A leucine sits on a helix of the target, bacterial pyridoxamine 5'-phosphate oxidase, with side chains from the second and fourth helices of a 78-residue minibinder gathered around it. The binder's C-terminal end reaches onto the neighbouring strands. All structures and outcomes here are computed predictions, and no binding has been measured.

Target sequence: MNEVVQFLNESPIVYFSTIGVDGKPKVRPFQFMLAEEGKVFFCTSNQKDVFSEIEKNKNIELCTMNSKNEWIRINGKVVFSNDMKIKEKVLNSSELVKNIYKSADNKIFEVFYIDDAKATIYDFSGNPPRKYTF

Starting binder, the first lead: GEEEEEDGEPTEEEKEKLRILLKILVDILNEAYEKGEEDKKAIKRARKAAKEFAKKHGVSEKRAEKLFRYVVMVYYNV

Backbone model:
Amino acid sequence: MNEVVQFLNESPIVYFSTIGVDGKPKVRPFQFMLAEEGKVFFCTSNQKDVFSEIEKNKNIELCTMNSKNEWIRINGKVVFSNDMKIKEKVLNSSELVKNIYKSADNKIFEVFYIDDAKATIYDFSGNPPRKYTF
Amino acid sequence: GEEEEEDGEPTEEEKEKLRILLKILVDILNEAYEKGEEDKKAIKRARKAAKEFAKKHGVSEKRAEKLFRYVVMVYYNV
């Protein structure tokens, strides 16, 4: 878990894939916001296609690479959070997100974490990939 | 041949200027959305604003371009 959070903090732009409403893979860049209580949090607008995709099928996988050419894959299930304390923390973790949404109670502002998460970190060391669940 | 490296850690003054640019860029995109303007046109105006801001206020053009790209990526995907 600590290594996963460190990886995401260093490389917060991730490539986030979903199952489209048409059953086909979809992917776009997303931003890791913060880790809290053993969960990794993201946000989006409920007006975007990705929100509808996740509502229909919560299964996702993300991937990103760091500056050392190591990469992480995380798969799991999206759970949206209605906890205003968490939504406030996510909003305030990024000046950009705060300027877009203005307030944590903005009706289009959605915050989520990855449940049943399995993370694998790959490098070129020759050692087995490192695996984490959370 | 890599003589002039200007892109170390930004100064506190440069960080404050980049915060100002961030708000300007979001305002451009928000106004475009409210007016029903095409995203392409809004993005072009935002890029131009970032370049002009960097020259006018002495911010690294490379950092201003990076911020512009980051703002656009987040705005349209978050």
């Amino acid at each position: 878990m600590n290594e996963v959070v460190q990886f995401l903090n260093e490389s917060p732009i991730v490539y986030f894939s979903t199952i489209g409403v048409d059953g086909k893979p979809k992917v776009r860049p997303f931003q890791f916001m913060l880790a809290e209580e053993g969960k990794v949090f993201f946000c989006t607008s409920n007006q975007k296609d990705v929100f509808s995709e996740i509502e229909k099928n919560k299964n996702i996988e993300l991937c990103t690479m760091n500056s050392k050419n190591e990469w992480i894959r995380i798969n799991g299930k999206v759970v949206f959070s209605n906890d205003m304390k968490i939504k406030e923390k996510v909003l305030n973790s990024s000046e950009l997100v705060k300027n877009i949404y203005k307030s944590a109670d903005n009706k289009i502002f959605e915050v989520f974490y990855i449940d049943d998460a399995k993370a694998t970190i790959y490098d070129f060391s020759g050692n087995p990939p490192r695996k984490y669940t959370f | 041949g890599e003589e002039e490296e200007e892109d170390g850690e930004p100064t506190e003054e440069e960080k404050e200027k980049l915060r100002i640019l961030l708000k300007i860029l979001v305002d451009i995109l928000n106004e475009a959305y409210e007016k029903g303007e095409e995203d392409k046109k809004a993005i072009k105006r935002a890029r131009k604003a970032a370049k002009e801001f960097a020259k006018k206020h002495g911010v690294s053009e490379k950092r201003a371009e990076k911020l512009f790209r980051y703002v656009v990526m987040v705005y349209y995907n978050v």

## Mutant 1: V26I

Binder V26, on helix 2, rests against the target's N99 and I100. Does V26I make the binder stickier? No, it is predicted to be less sticky, and valine stays.

Isoleucine keeps both neighbours and also reaches the target's L96. Its extra carbon may crowd a space that valine already fills.

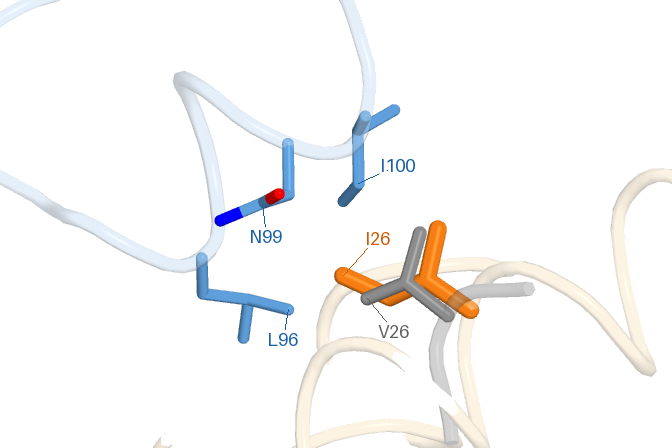
V26I, with the old side chain in gray, the new one in orange, and target residues L96, N99 and I100 in blue. Each close-up shows one of several predicted models, with close polar atoms joined by dashes; the discussion ignores those that don't recur across predictions.

## Mutant 2: L22I

Also on helix 2, L22 lies against the target's L96 and N99. If L22I goes into the binder, is the complex more or less stable? More stable, by prediction, and this mutant becomes the current lead.

I22 holds those contacts and adds the target's E95. Elsewhere, binder V78 meets target F30, while binder R19 loses its salt bridge to E95. Branching nearer the backbone may fit the target helix better.

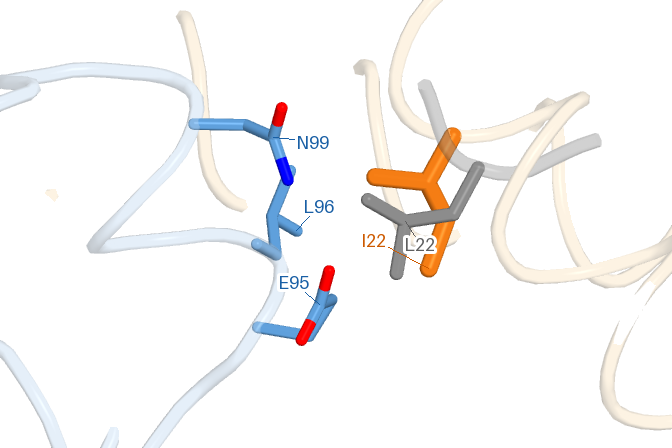
L22I beside target residues E95, L96 and N99.

## Mutant 3: V71I

V71, on binder helix 4, touches the target's L96. What is the expected outcome of V71I? Probably diminished binding, so the change is dropped.

I71 touches the same leucine, and the contacts do not explain the loss.

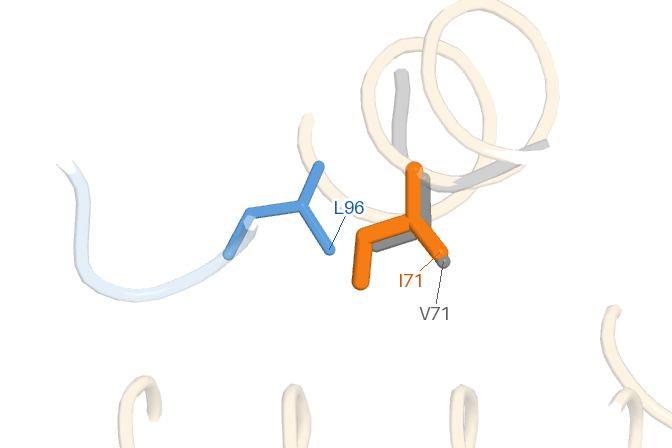
V71I beside target L96.

## Mutant 4: V26Q

Does V26Q, replacing the valine against the target's N99 and I100, leave the target more firmly bound than the current lead does? No, the predicted hold is far less firm.

The binder can no longer be placed reliably on the target. Glutamine is longer and polar, and together with V26I this suggests a spot suited to a small nonpolar side chain.

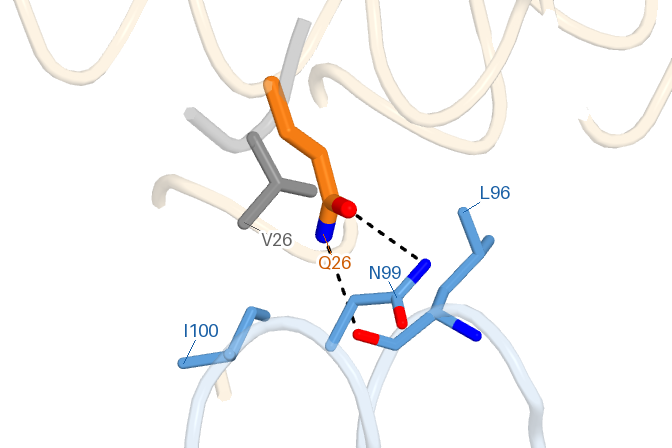
V26Q with target residues L96, N99 and I100.

## Mutant 5: Y76K

Y76, on helix 4, only grazes the target's K48. Would Y76K hurt how the binder sticks? No, it is actually predicted to help, and K76 joins I22 in the current lead.

Lysine also just grazes K48. The backbone of binder V78, however, trades a hydrogen bond to K48 for bonds to the target's T44 and S45. The benefit may come indirectly, from a better seated C-terminus.

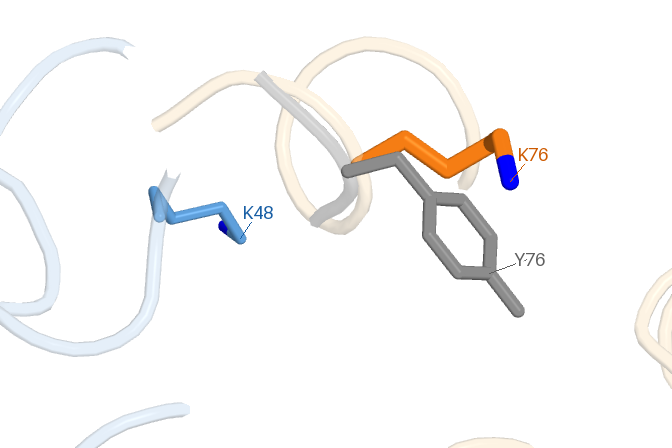
Y76K near target K48.

## Mutant 6: Y33H and M73Q

Y33 on helix 2 hydrogen-bonds to the target's Q47, and M73 on helix 4 covers the target's I13 and P29. Does Y33H with M73Q hurt binding? Yes, predicted binding suffers greatly, and neither change is kept.

Both new residues only brush those partners, and binder V78 loses target F30 and T44. Putting a polar amide on a nonpolar patch is a plausible cause, though the two changes cannot be separated here.

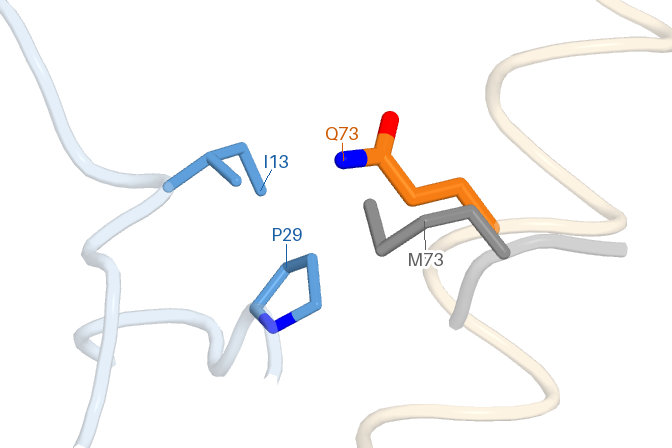
M73Q with target residues I13 and P29.

## Mutant 7: K23R and V78L

K23 on helix 2 skims the target's N99. The terminal V78 nestles against target F30 and C43, with backbone hydrogen bonds to T44, S45 and Y101. Do K23R and V78L make the binder stickier? No, it is modelled as less sticky, and both are dropped.

R23 skims target E95 and N99, while L78 loses C43 and T44. Leucine may fit the recess less well, but arginine could share the blame.

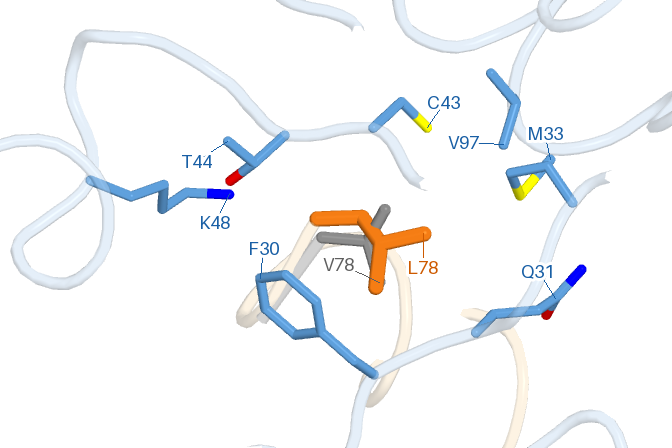
V78L among target residues including F30, C43 and T44.

## Mutant 8: V78I

If V78I replaces that valine against the target's F30 and C43, is the complex more or less stable? About equally stable in the prediction, so V78 remains.

Isoleucine preserves the packing and backbone bonds and adds target Q31. Like valine, it branches at the beta carbon, which may let it sit the same way.

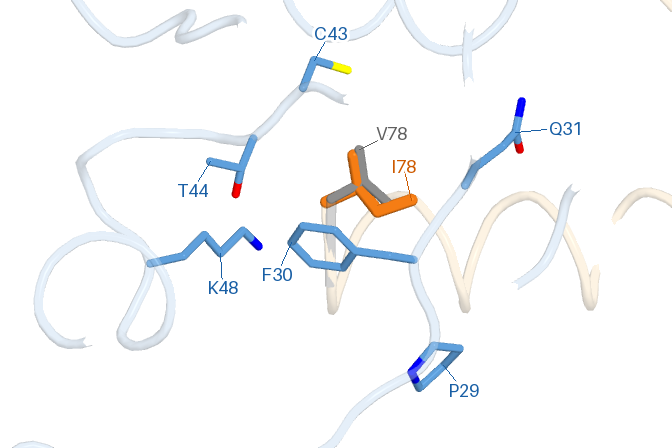
V78I among target residues including F30, Q31 and C43.

## Mutant 9: M73E

What is the expected outcome of M73E, which swaps out the methionine covering the target's I13 and P29? Probably much diminished binding, and methionine stays.

E73 keeps only a faint touch on I13. Binder R19 regains its salt bridge to target E95, but binder V78 loses target F30, T44 and S45. A charge on this nonpolar patch likely unsettles the nearby C-terminus too.

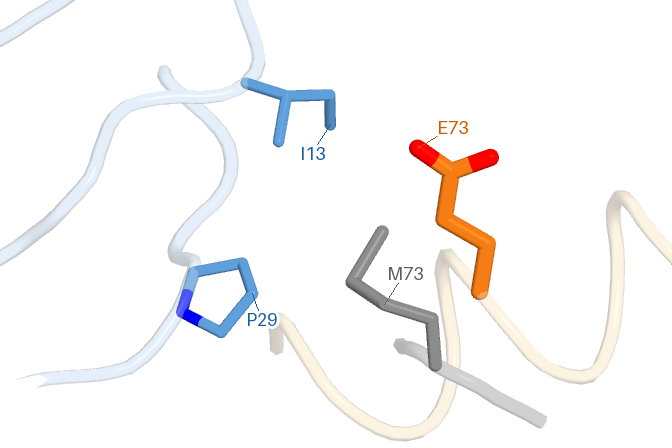
M73E with target residues I13 and P29.

## Mutant 10: V71I

Binder V71 still touches the target's L96. Does V71I, now with K76 present, hold the target more firmly than the current lead does? No, less firmly, as computed before.

I71 again gains no new partner. The repeat hints that there is little spare room here.

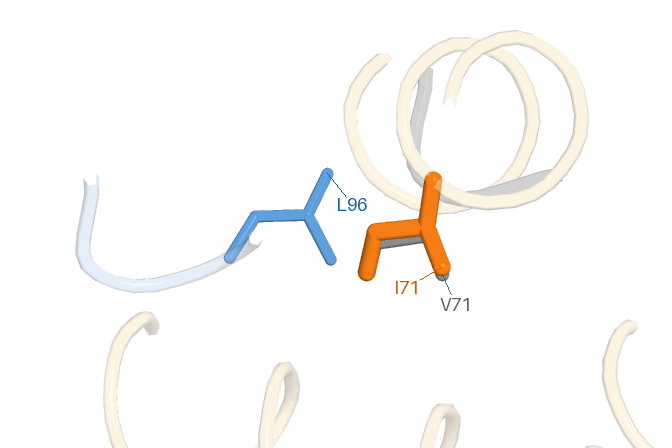
V71I next to target L96.

## Mutant 11: Y33K

Would Y33K, removing the tyrosine that hydrogen-bonds to the target's Q47, hurt how the binder sticks? No, no real effect is predicted, and the current lead stands.

K33 hardly reaches Q47, which suggests that this hydrogen bond contributes little.

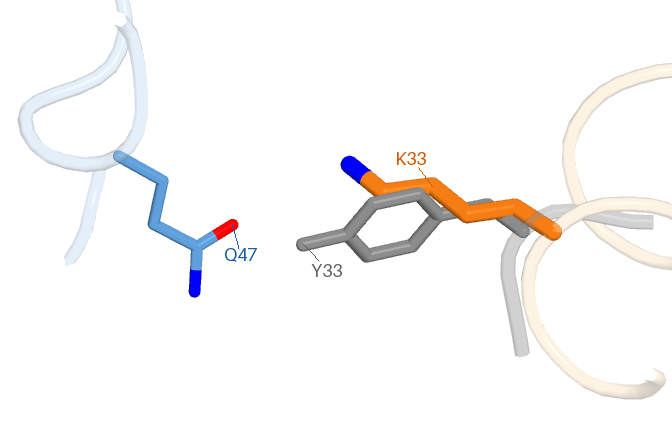
Y33K near target Q47.

## Mutant 12: I22K

Binder I22 lies across the target's E95, L96 and N99. Does I22K hurt binding? Yes, the predicted damage is large, and isoleucine stays.

K22 makes no lasting contact with the target, and contacts around the binder's C-terminus shift. Lysine probably prefers water to the nonpolar surface of L96, and it forms no compensating salt bridge with E95.

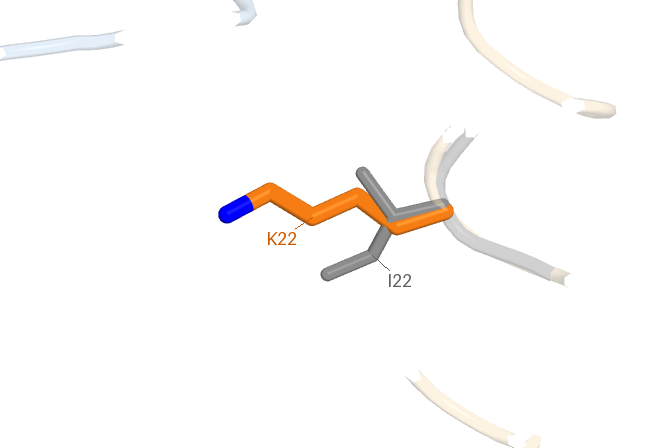
I22K, with the old binder laid onto the new pose and no target residue close enough to draw.

## Mutant 13: Y70W and N77W

On helix 4, Y70 contacts the target's L96 and hydrogen-bonds to its Q31, while N77 leans on target R28 and P29. Do Y70W and N77W make the binder stickier? No, it is predicted to be far less sticky, and both are discarded.

The tryptophans keep the old partners, so the contacts leave the loss unexplained. Bulk at either position may strain the fit.

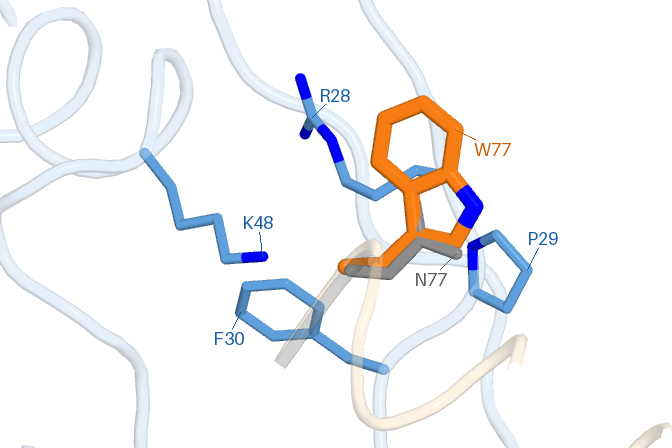
N77W with target residues R28, P29, F30 and K48.

## Mutant 14: Y33L and M73W

Binder Y33 bonds to target Q47, and binder M73 covers target I13 and P29. With Y33L and M73W, is the complex more or less stable? Far less stable, by prediction, so the current lead is unchanged.

No dependable binding arrangement emerges. Since position 33 tolerates lysine, the bulky tryptophan is the likelier cause, although neither change is tested alone.

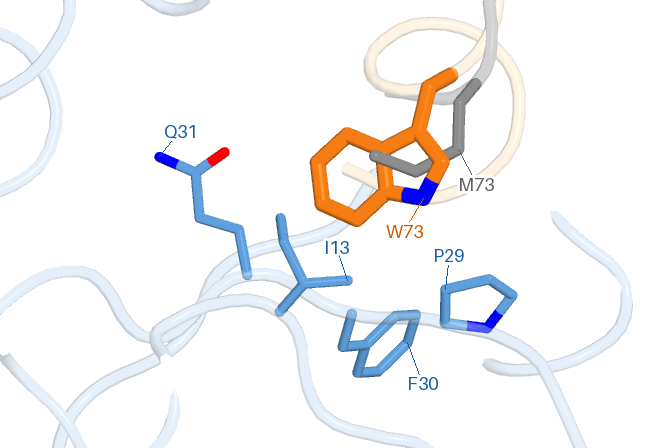
M73W with target residues I13, P29, F30 and Q31.

## Mutant 15: S60A and Y75W

S60, in a binder loop, has no lasting target contact. Y75, on helix 4, presses on the target's I100 and bonds through its backbone to target K48. What is the expected outcome of S60A with Y75W? Probably improved binding, and both enter the current lead.

W75 keeps the same partners, and A60 stays off the interface. New hydrogen bonds link binder N30 to the I100 backbone, and the backbone of binder K76 to K48. The broader ring may cover I100 better, though alanine could also help by influencing the loop.

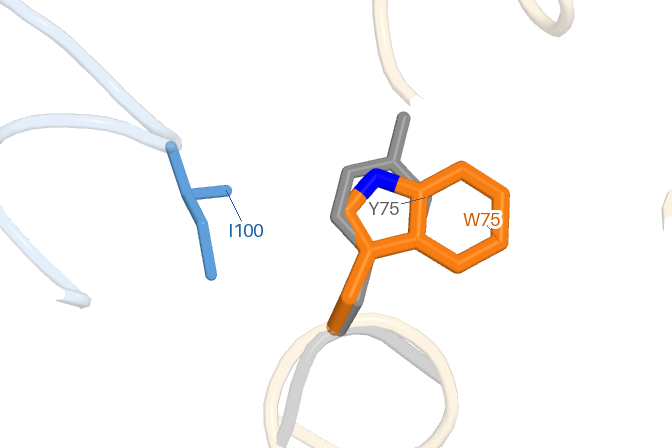
Y75W beside target I100.

## Mutant 16: V71W

Does V71W, replacing the valine on the target's L96, leave the target more firmly bound than the current lead does? No, far less firmly in the prediction, and valine stays.

The binder finds no convincing position. As with isoleucine, the likely problem is size, now much exaggerated.

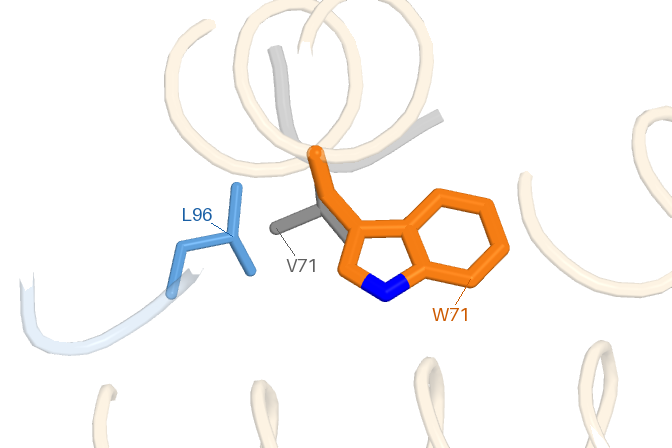
V71W with target L96.

## Mutant 17: V78I

Binder V78 still sits against the target's F30 and C43. Would V78I hurt how the updated lead sticks? No, again no real effect is expected, and valine is retained.

I78 keeps the backbone bonds and adds target Q31, a contact that seems to offer no net gain.

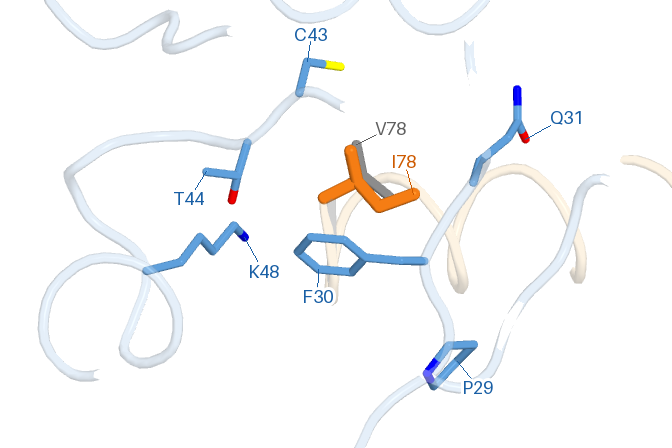
V78I with target residues including F30, Q31, C43 and T44.

## Mutant 18: N77I

Binder N77 leans on the target's R28 and P29. Does N77I hurt binding? Yes, computed binding falls sharply, and asparagine stays.

I77 leaves R28 and lies on target P29, F30 and Q31. Binder Y70 loses its hydrogen bond and packing with Q31, and binder M73 loses P29. The branched side chain appears to gain its contacts at its neighbours' expense.

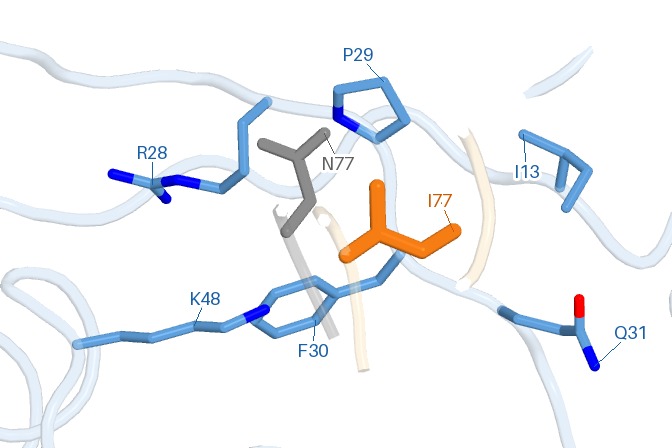
N77I among target residues including R28, P29, F30 and Q31.

## Mutant 19: W75F

Binder W75 covers the target's I100, with its backbone bonded to target K48. Does W75F make the binder stickier? No, it is predicted to be less sticky, and tryptophan stays.

F75 keeps both interactions. Its smaller ring may bury less of I100, which would also fit the earlier gain when tryptophan replaces tyrosine.

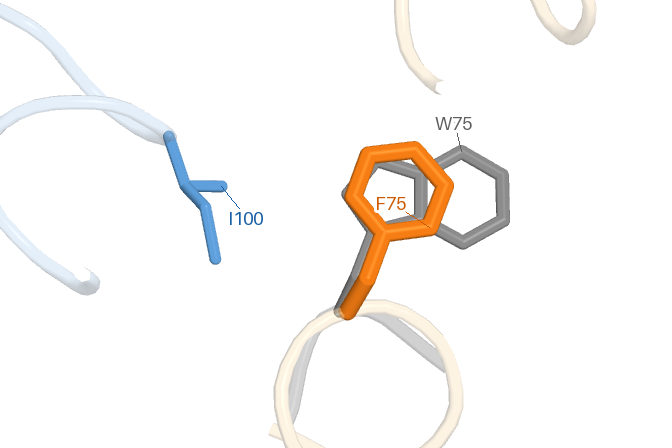
W75F beside target I100.

## What this target wants

The best design carries L22I, S60A, Y75W and Y76K, and is predicted to bind far better than the start, with a confidently modelled interface.

Final binder: GEEEEEDGEPTEEEKEKLRILIKILVDILNEAYEKGEEDKKAIKRARKAAKEFAKKHGVAEKRAEKLFRYVVMVWKNV

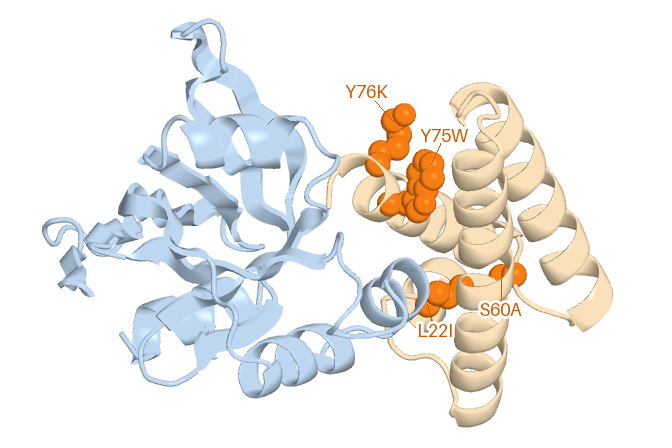
The final complex, with the target in pale blue, the binder in pale orange, and side chains that differ from the start as orange spheres.

Around the target helix bearing L96 and I100, the predictions favor closely fitted nonpolar side chains on the binder: isoleucine at 22, valine at 26 and 71, and tryptophan at 75. Binder Y70 and V74 also contact L96, but neither is changed on its own.

On the target's strands, they favor methionine at binder position 73, asparagine at 77, and valine or isoleucine at 78, with that last residue's backbone bonded to target T44, S45 and Y101. Lysine is preferred to tyrosine at binder position 76, while 33 accepts either.

The changes to avoid, according to the predictions, are lysine at 22, glutamate at 73, larger side chains at 26 or 71, and isoleucine at 77. Glutamine or tryptophan at 73, tryptophan at 70 or 77, and leucine at 78 are also suspect, though each appears only alongside another change.